Engineer: What is the target, and where does the antibody sit on it?

Analyst: It is single-stranded DNA-binding protein from Amedibacterium intestinale, possibly just one domain. The site is a pair of strands with their adjoining loops, plus one side of a helix. All structures and binding outcomes here come from a prediction model, and none from an assay.

Engineer: Here is the target sequence: MNLSVFVGNVKEKPELMETPNGKFYAKVVISVERAFQNSEGITERDDIEFIFWNGLAKPFVDGVEKGSIVSVKARVQSRKYKNTKKETKLDYEFIVEKYSILVDKK

And the starting antibody Fv, numbered sequentially along each chain: VH: EVKLVESGGGLVQPGGSLSLSCAASGFDFSYFGMTWVRQPPGKALEWLALIRSEVRGGTTEYSASVKGRFTISRDNSQSILYLQMNALRAEDSATYYCTRLVNPLYLMLYWGQGTTLTVSS VL: DIQMTQSPASLSVSVGETVTITCRATKNIDDDLAWYQQKQGRSPQLLVYAADKLIDGVPSRFSGSGSGTQFSLRINSLQSEDFGNYYCQHNKNPPFTFGGGTKLEIK

Co-folded model of the target and the binder:
Amino acid sequence: MNLSVFVGNVKEKPELMETPNGKFYAKVVISVERAFQNSEGITERDDIEFIFWNGLAKPFVDGVEKGSIVSVKARVQSRKYKNTKKETKLDYEFIVEKYSILVDKK
Amino acid sequence: EVKLVESGGGLVQPGGSLSLSCAASGFDFSYFGMTWVRQPPGKALEWLALIRSEVRGGTTEYSASVKGRFTISRDNSQSILYLQMNALRAEDSATYYCTRLVNPLYLMLYWGQGTTLTVSS
Amino acid sequence: DIQMTQSPASLSVSVGETVTITCRATKNIDDDLAWYQQKQGRSPQLLVYAADKLIDGVPSRFSGSGSGTQFSLRINSLQSEDFGNYYCQHNKNPPFTFGGGTKLEIK
């Protein structure tokens, strides 16, 4: 079981991207508020990058602007790579499976 | 399917002006950067100009060979790319290609068939 | 600006031979190097991106290699449909200069 769920604000208008083989995608940073304040009374935020693939990408890009409130359901996927010193490093990607744009209700 | 069709090529005298256009279809035009590339007969490809997508502010870049003489522009509502060419010289004689980039890479994945400009004295 | 030096300028070879085309950048471009094929009378087509990644549908007899400033395109077991012009181009930052090209001809 691999599941993550986030609610936050789109940090910048996302760009519709395309692989050289014609697959659409978008990389979107969502600013997520922490549930608590720090010692100075400030609620900090985490900037988390999500990847929208294929049929999710264009509708999301069309439907949001900077500051749009969204919910995303994503799976976490590991990625191993070697840095310039040939040391293996571990990184993580959030791959979106579902989303909702939380806008004015009608 | 992505389709790019250049037009407006022809014969001009040195010092003259000409405007090329490229009609785009099969994709959301304003989302992607566009370029012009030229190729003189029997010679190498030369990148000329870039205009970025709407989300990147529609900013432009030029090669040194055409900066100040050529202007790239776009009409996102009509899905047309333009190249205004002024102060034309014999060395500007070439086939001109319209290309579409993929984001985020500056890769020219889609090319038109080209339109030919001849500058003869 | 980054200049691309491509060699050789032309090759005359037979079907079935293996050829290698090289491309040198005047500055480090990491793996931001593409290869294009242009057949007689047609527009260029992207073959390779990121120095060594083939576009889907490109035959596996093509391979790209290199990083930094030195790059190669290799064609194993050349076929008759492979002759034409080949260009390298960097895609790191404007201006996106091309190499001088390599004309690949049947002997």
């Amino acid at each position: 079981m691999n599941l993550s769920v986030f609610v936050g604000n789109v940090k910048e208008k996302p760009e519709l991207m395309e692989t050289p083989n014609g697959k659409f995608y978008a990389k979107v940073v969502i600013s997520v508020e922490r549930a608590f304040q720090n010692s100075e009374g400030i609620t900090e935020r985490d900037d988390i990058e999500f990847i929208f693939w294929n049929g999710l990408a264009k509708p999301f890009v069309d439907g949001v602007e900077k500051g749009s409130i969204v919910s995303v359901k994503a799976r976490v996927q590991s990625r191993k790579y070697k840095n310039t010193k040939k040391e293996t490093k571990l990184d993580y990607e959030f791959i979106v499976e579902k989303y909702s744009i939380l806008v004015d209700k009608k | 399917e992505v389709k790019l069709v250049e037009s407006g090529g022809g014969l001009v005298q040195p010092g003259g002006s000409l405007s090329l256009s490229c009609a785009a279809s099969g994709f959301d035009f304003s989302y992607f950067g566009m370029t012009w590339v030229r190729q003189p007969p029997g010679k190498a490809l030369e990148w000329l100009a870039l205009i970025r997508s709407e989300v990147r502010g529609g900013t432009t870049e030029y090669s040194a060979s055409v900066k100040g003489r050529f202007t790239i522009s776009r009409d996102n509502s009509q899905s047309i790319l333009y190249l205004q060419m002024n102060a034309l010289r014999a060395e500007d004689s070439a086939t001109y290609y319209c290309t579409r980039l993929v984001n985020p890479l500056y890769l020219m994945l889609y090319w038109g068939q080209g339109t030919t400009l001849t500058v003869s004295s | 600006d980054i200049q691309m030096t491509q060699s050789p300028a032309s090759l005359s070879v037979s079907v079935g031979e293996t050829v290698t085309i090289t491309c040198r950048a005047t500055k480090n471009i990491d793996d931001d190097l593409a290869w294009y094929q242009q057949k007689q009378g047609r527009s260029p087509q992207l073959l390779v991106y990121a120095a060594d990644k083939l576009i889907d549908g490109v035959p596996s007899r093509f391979s790209g290699s290199g990083s930094g400033t030195q790059f190669s395109l290799r064609i194993n077991s050349l076929q008759s449909e492979d002759f034409g012009n080949y260009y390298c181009q960097h895609n790191k930052n404007p201006p996106f200069t091309f190499g001088g090209g390599t004309k690949l001809e049947i002997k």

How do they meet?

Analyst: Heavy CDR-H3 runs along target Glu15 to Pro20, CDR-H2 reaches Glu15, and CDR-H1 bridges from target Leu16 and Phe24 to Lys58 and Asp62 on the helix. The light chain meets the target loop at Pro20 and Asn21. Each variant is compared with the working design, the best so far.

Engineer: What happens with heavy Y31W + heavy P104V + light Y49W?

Analyst: The combination is disfavored by the calculation. In CDR-H1, heavy Tyr31 rests on target Leu16 and hydrogen-bonds to Asp62, whereas tryptophan, lacking the hydroxyl, lies against Glu15 and Val61. Heavy Val104 and light Trp49 keep their predecessors' contacts with target Met17 and Pro20, respectively. The lost hydrogen bond may matter, but no replacement is isolated.

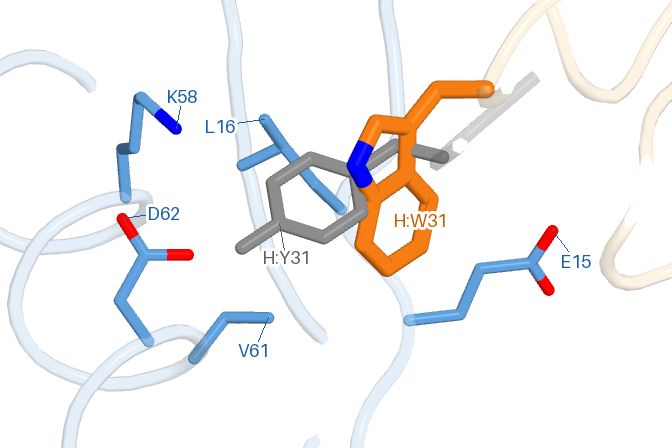
Heavy Y31W near target Leu16, Val61 and Asp62, with the old side chain gray, the new one orange and target residues blue. In every panel, a dashed line is a polar contact in that particular model; some don't hold up in repeat predictions, and the text doesn't count them.

Engineer: And heavy F32V, next door in CDR-H1?

Analyst: That is a predicted loss. The phenylalanine ring nestles against target Leu16 and Phe24, while valine makes no lasting contact, probably being too short for this hydrophobic patch. Heavy Asn103 also loses its hydrogen bond to the target Leu16 backbone.

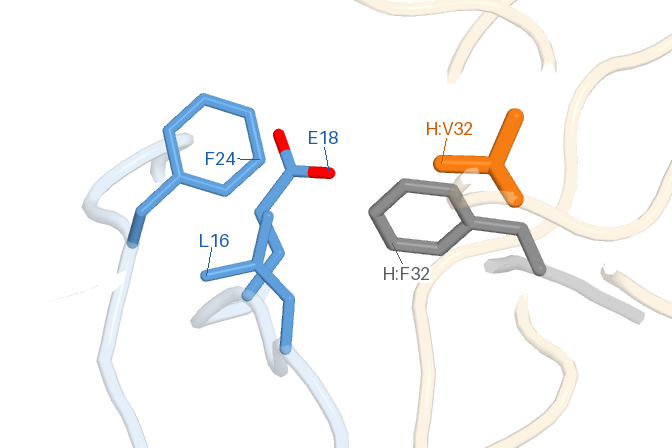
Heavy F32V with target Leu16, Glu18 and Phe24.

Engineer: How does light Y49R, in the framework, fare?

Analyst: The calculation disfavors it. Tyrosine and arginine both lie against target Pro20, so the contacts do not explain the result. A long, charged side chain may be a poor neighbor for the nonpolar proline ring.

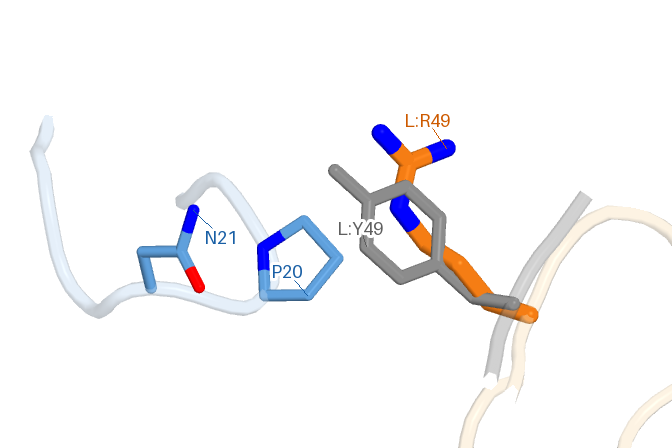
Light Y49R beside target Pro20 and Asn21.

Engineer: What about light I55V, in CDR-L2?

Analyst: The prediction is essentially unchanged. Isoleucine leans on target Pro20, and the shorter valine only grazes Pro20 and Asn21, suggesting some tolerance here. Isoleucine stays.

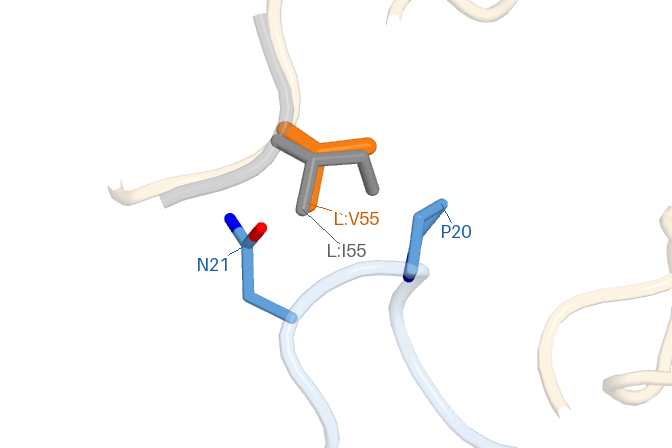
Light I55V with target Pro20 and Asn21.

Engineer: What does heavy V102A do in CDR-H3?

Analyst: It gives a predicted gain and enters the working design. Valine presses against target Glu18, which alanine merely brushes, but heavy Leu109 now reaches Glu18 and heavy Tyr31 reaches target Val61. Removing the branched side chain may let its surroundings settle closer.

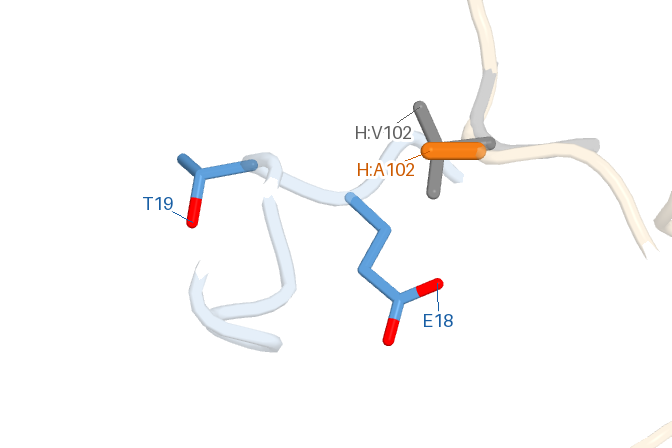
Heavy V102A near target Glu18 and Thr19.

Engineer: And heavy R100H, in the same loop?

Analyst: It is strongly disfavored by the calculation. Arginine forms a salt bridge with target Glu18, while histidine, shorter and mostly uncharged, offers a hydrogen bond. New contacts from heavy Phe32 and Asn103 do not compensate, so the charge pairing probably matters a great deal.

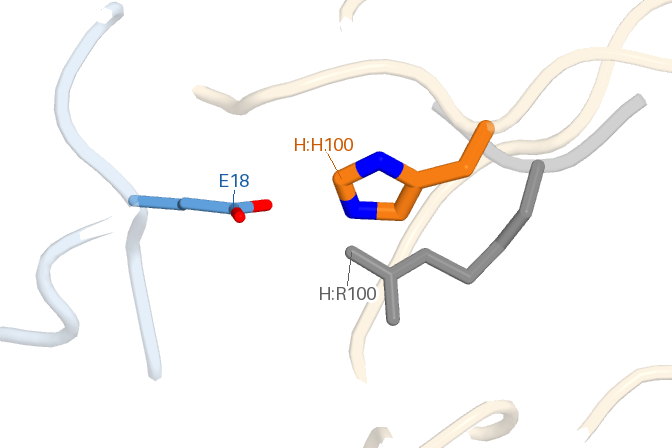
Heavy R100H with target Glu18.

Engineer: Back in the framework, what comes of light Y49S?

Analyst: Serine is favored by the calculation and is carried forward. It touches target Pro20 as tyrosine does, and heavy Asn103 loses contact with target Met17, so the contacts offer no clear reason. Given the losses with arginine and the tryptophan-containing variant, I infer that a small side chain fits better here.

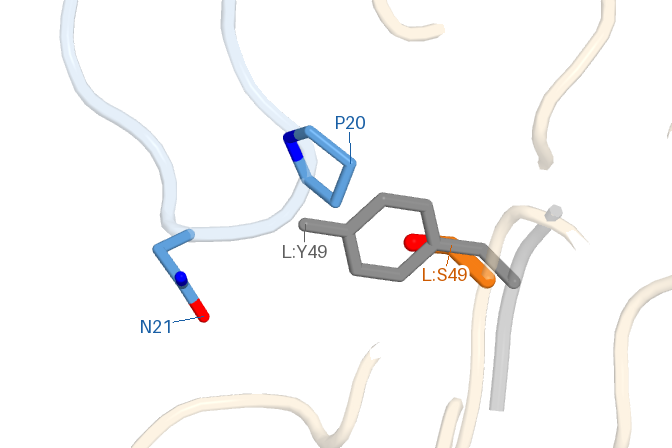
Light Y49S beside target Pro20 and Asn21.

Engineer: How about heavy V55I, in CDR-H2?

Analyst: The calculation sees little difference, so valine stays. Both side chains rest against target Lys13 and Glu15, and the extra carbon finds no new partner. Elsewhere, heavy Phe32 slips off target Leu16.

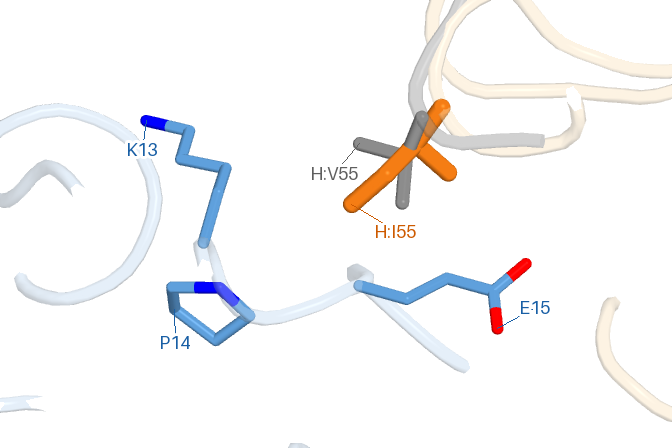
Heavy V55I with target Lys13, Pro14 and Glu15.

Engineer: And light D56E, in CDR-L2?

Analyst: It is neither a predicted gain nor a loss, and is not adopted. Glutamate keeps the close contact and backbone hydrogen bond with target Asn21 but gives up aspartate's side-chain hydrogen bond, which therefore seems dispensable.

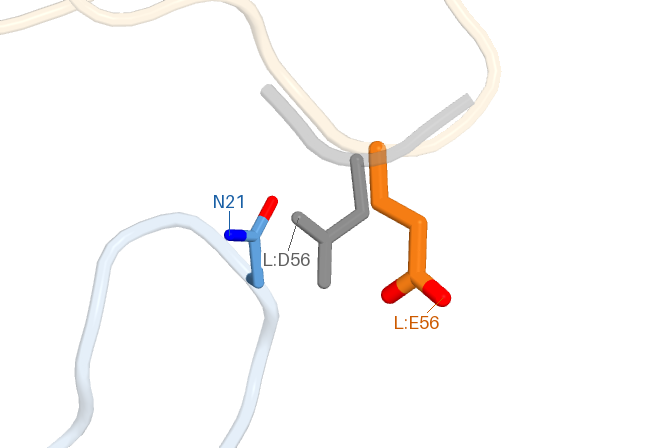
Light D56E with target Asn21.

Engineer: What does heavy D28S do in CDR-H1?

Analyst: The prediction stays about level, and aspartate remains. It forms a salt bridge with target Lys58 but sits near the like-charged Asp62. Serine hydrogen-bonds to Lys58 instead, so the lost attraction and the relieved repulsion may cancel.

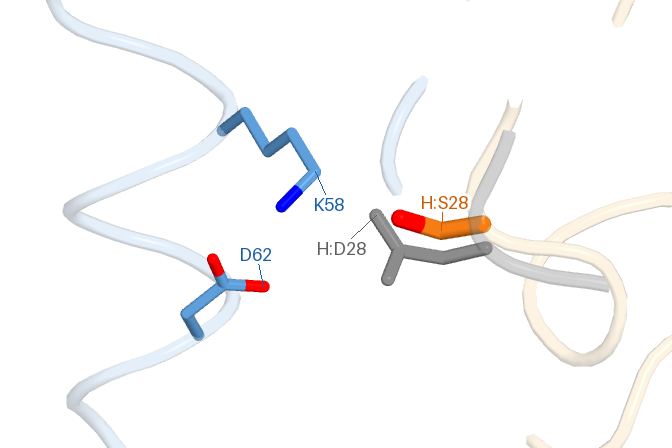
Heavy D28S near target Lys58 and Asp62.

Engineer: Take heavy Y31F + heavy N103R + light I55L. What happens?

Analyst: A large predicted loss follows, and the model cannot place the antibody reliably, so new contacts are unknown. Phenylalanine lacks the hydroxyl that heavy Tyr31 offers target Asp62. Arginine is much longer than heavy Asn103, which fits against the target backbone at Leu16 and Glu18. Leucine reshapes the light side chain facing target Pro20. Any of these could contribute.

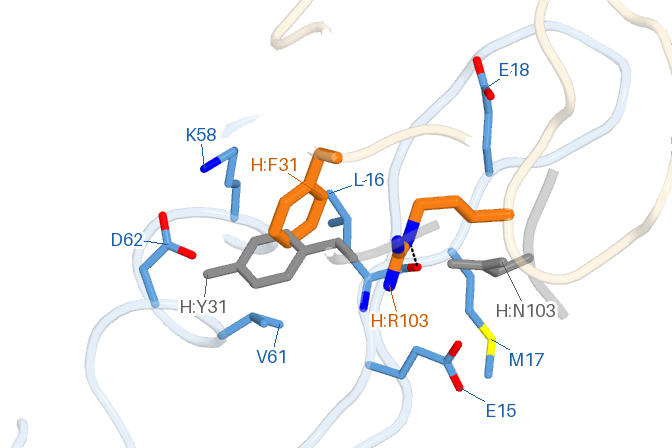
Heavy N103R and heavy Y31F with target Glu15 to Glu18, Lys58, Val61 and Asp62.

Engineer: And heavy G33A + heavy V55I + light D56E?

Analyst: This set is favored by the calculation and becomes the working design. Neither glycine nor alanine at heavy 33, in CDR-H1, holds a contact with the target. Heavy Ile55 and light Glu56 behave as they do singly. Heavy Asn103 trades its hydrogen bond to the target Leu16 backbone for one to Glu15. Alanine might steady its loop, but it is never tested alone, so the gain belongs to the combination.

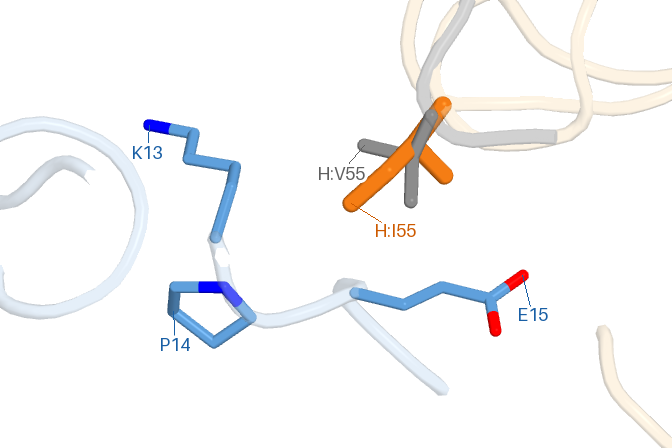
Heavy V55I beside target Lys13, Pro14 and Glu15.

Engineer: Within CDR-H3, what about heavy R100E + heavy A102Y + heavy N103I?

Analyst: The calculation heavily disfavors them and finds no trustworthy arrangement of the complex. Glutamate would replace the salt bridge to target Glu18 with a like charge, tyrosine would add bulk where alanine now meets Glu18, and isoleucine cannot make asparagine's side-chain hydrogen bond to target Glu15. These are plausible causes, but they cannot be separated.

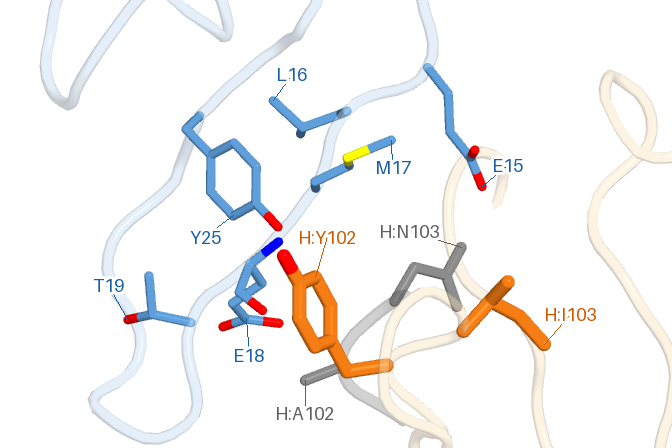
Heavy A102Y and heavy N103I, laid onto the earlier design's pose, with target Glu15 to Thr19 and Tyr25.

Engineer: How does heavy I55S + heavy A102G + light I55K turn out?

Analyst: It is a large predicted loss. Heavy Ser55 leaves target Lys13 and hardly reaches Glu15, heavy Gly102 only skims target Glu18, and light Lys55 gives up isoleucine's snug contact with target Pro20. Thinner nonpolar packing across the site is a likely cause, though the share of each replacement is unknown.

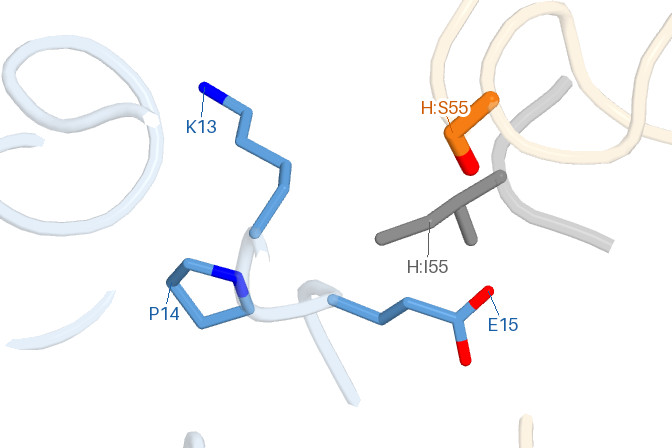
Heavy I55S with target Lys13, Pro14 and Glu15.

Engineer: And heavy Y110L + light P94K + light P95R?

Analyst: There is no appreciable predicted change, so the working design stands. In CDR-H3, heavy Tyr110 by now only grazes target Glu18, and leucine makes no stable contact. The light CDR-L3 positions stay clear of the target before and after, which probably explains the tolerance.

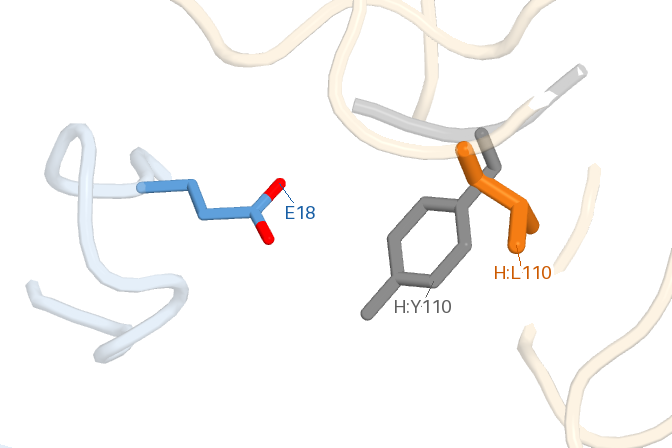
Heavy Y110L near target Glu18.

Engineer: Which design comes out best overall?

Analyst: The one carrying heavy G33A + heavy V55I + heavy V102A + light Y49S + light D56E. It is a large predicted gain over the start, with a confidently modelled interface. Its sequence is: VH: EVKLVESGGGLVQPGGSLSLSCAASGFDFSYFAMTWVRQPPGKALEWLALIRSEIRGGTTEYSASVKGRFTISRDNSQSILYLQMNALRAEDSATYYCTRLANPLYLMLYWGQGTTLTVSS VL: DIQMTQSPASLSVSVGETVTITCRATKNIDDDLAWYQQKQGRSPQLLVSAADKLIEGVPSRFSGSGSGTQFSLRINSLQSEDFGNYYCQHNKNPPFTFGGGTKLEIK

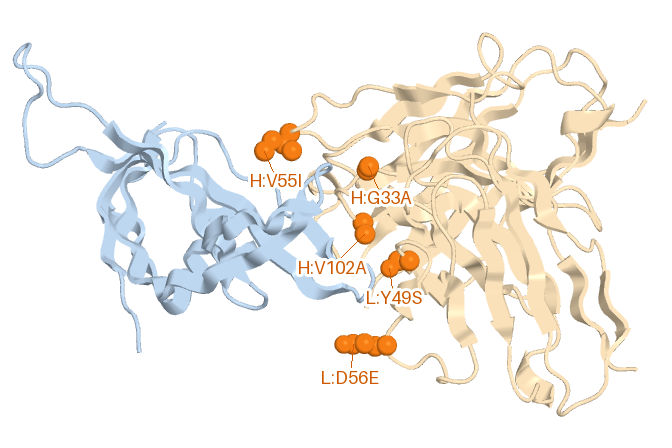
The whole final complex, with the target pale blue, the binder pale orange and side chains that differ from the start as orange spheres.

Engineer: So what does this target want from a binder?

Analyst: The predictions favor arginine at heavy 100 to pair with target Glu18, and an aromatic ring at heavy 32 against target Phe24. They favor small side chains at heavy 102 and light 49, namely alanine and serine. Heavy Leu105, Leu107 and Leu109 join light Ile55 in a nonpolar surface around target Pro20.

With less certainty, since the evidence comes from combinations, they favor keeping heavy Tyr31 for target Asp62, heavy Asn103 along the target strand, and a branched hydrophobic residue at heavy 55. Heavy 28, heavy 110 and light 56, 94 and 95 appear to leave some freedom.

The changes to avoid, by these predictions, are removing the positive charge facing target Glu18, shrinking heavy Phe32, placing arginine at light 49, and stripping several nonpolar contacts at once.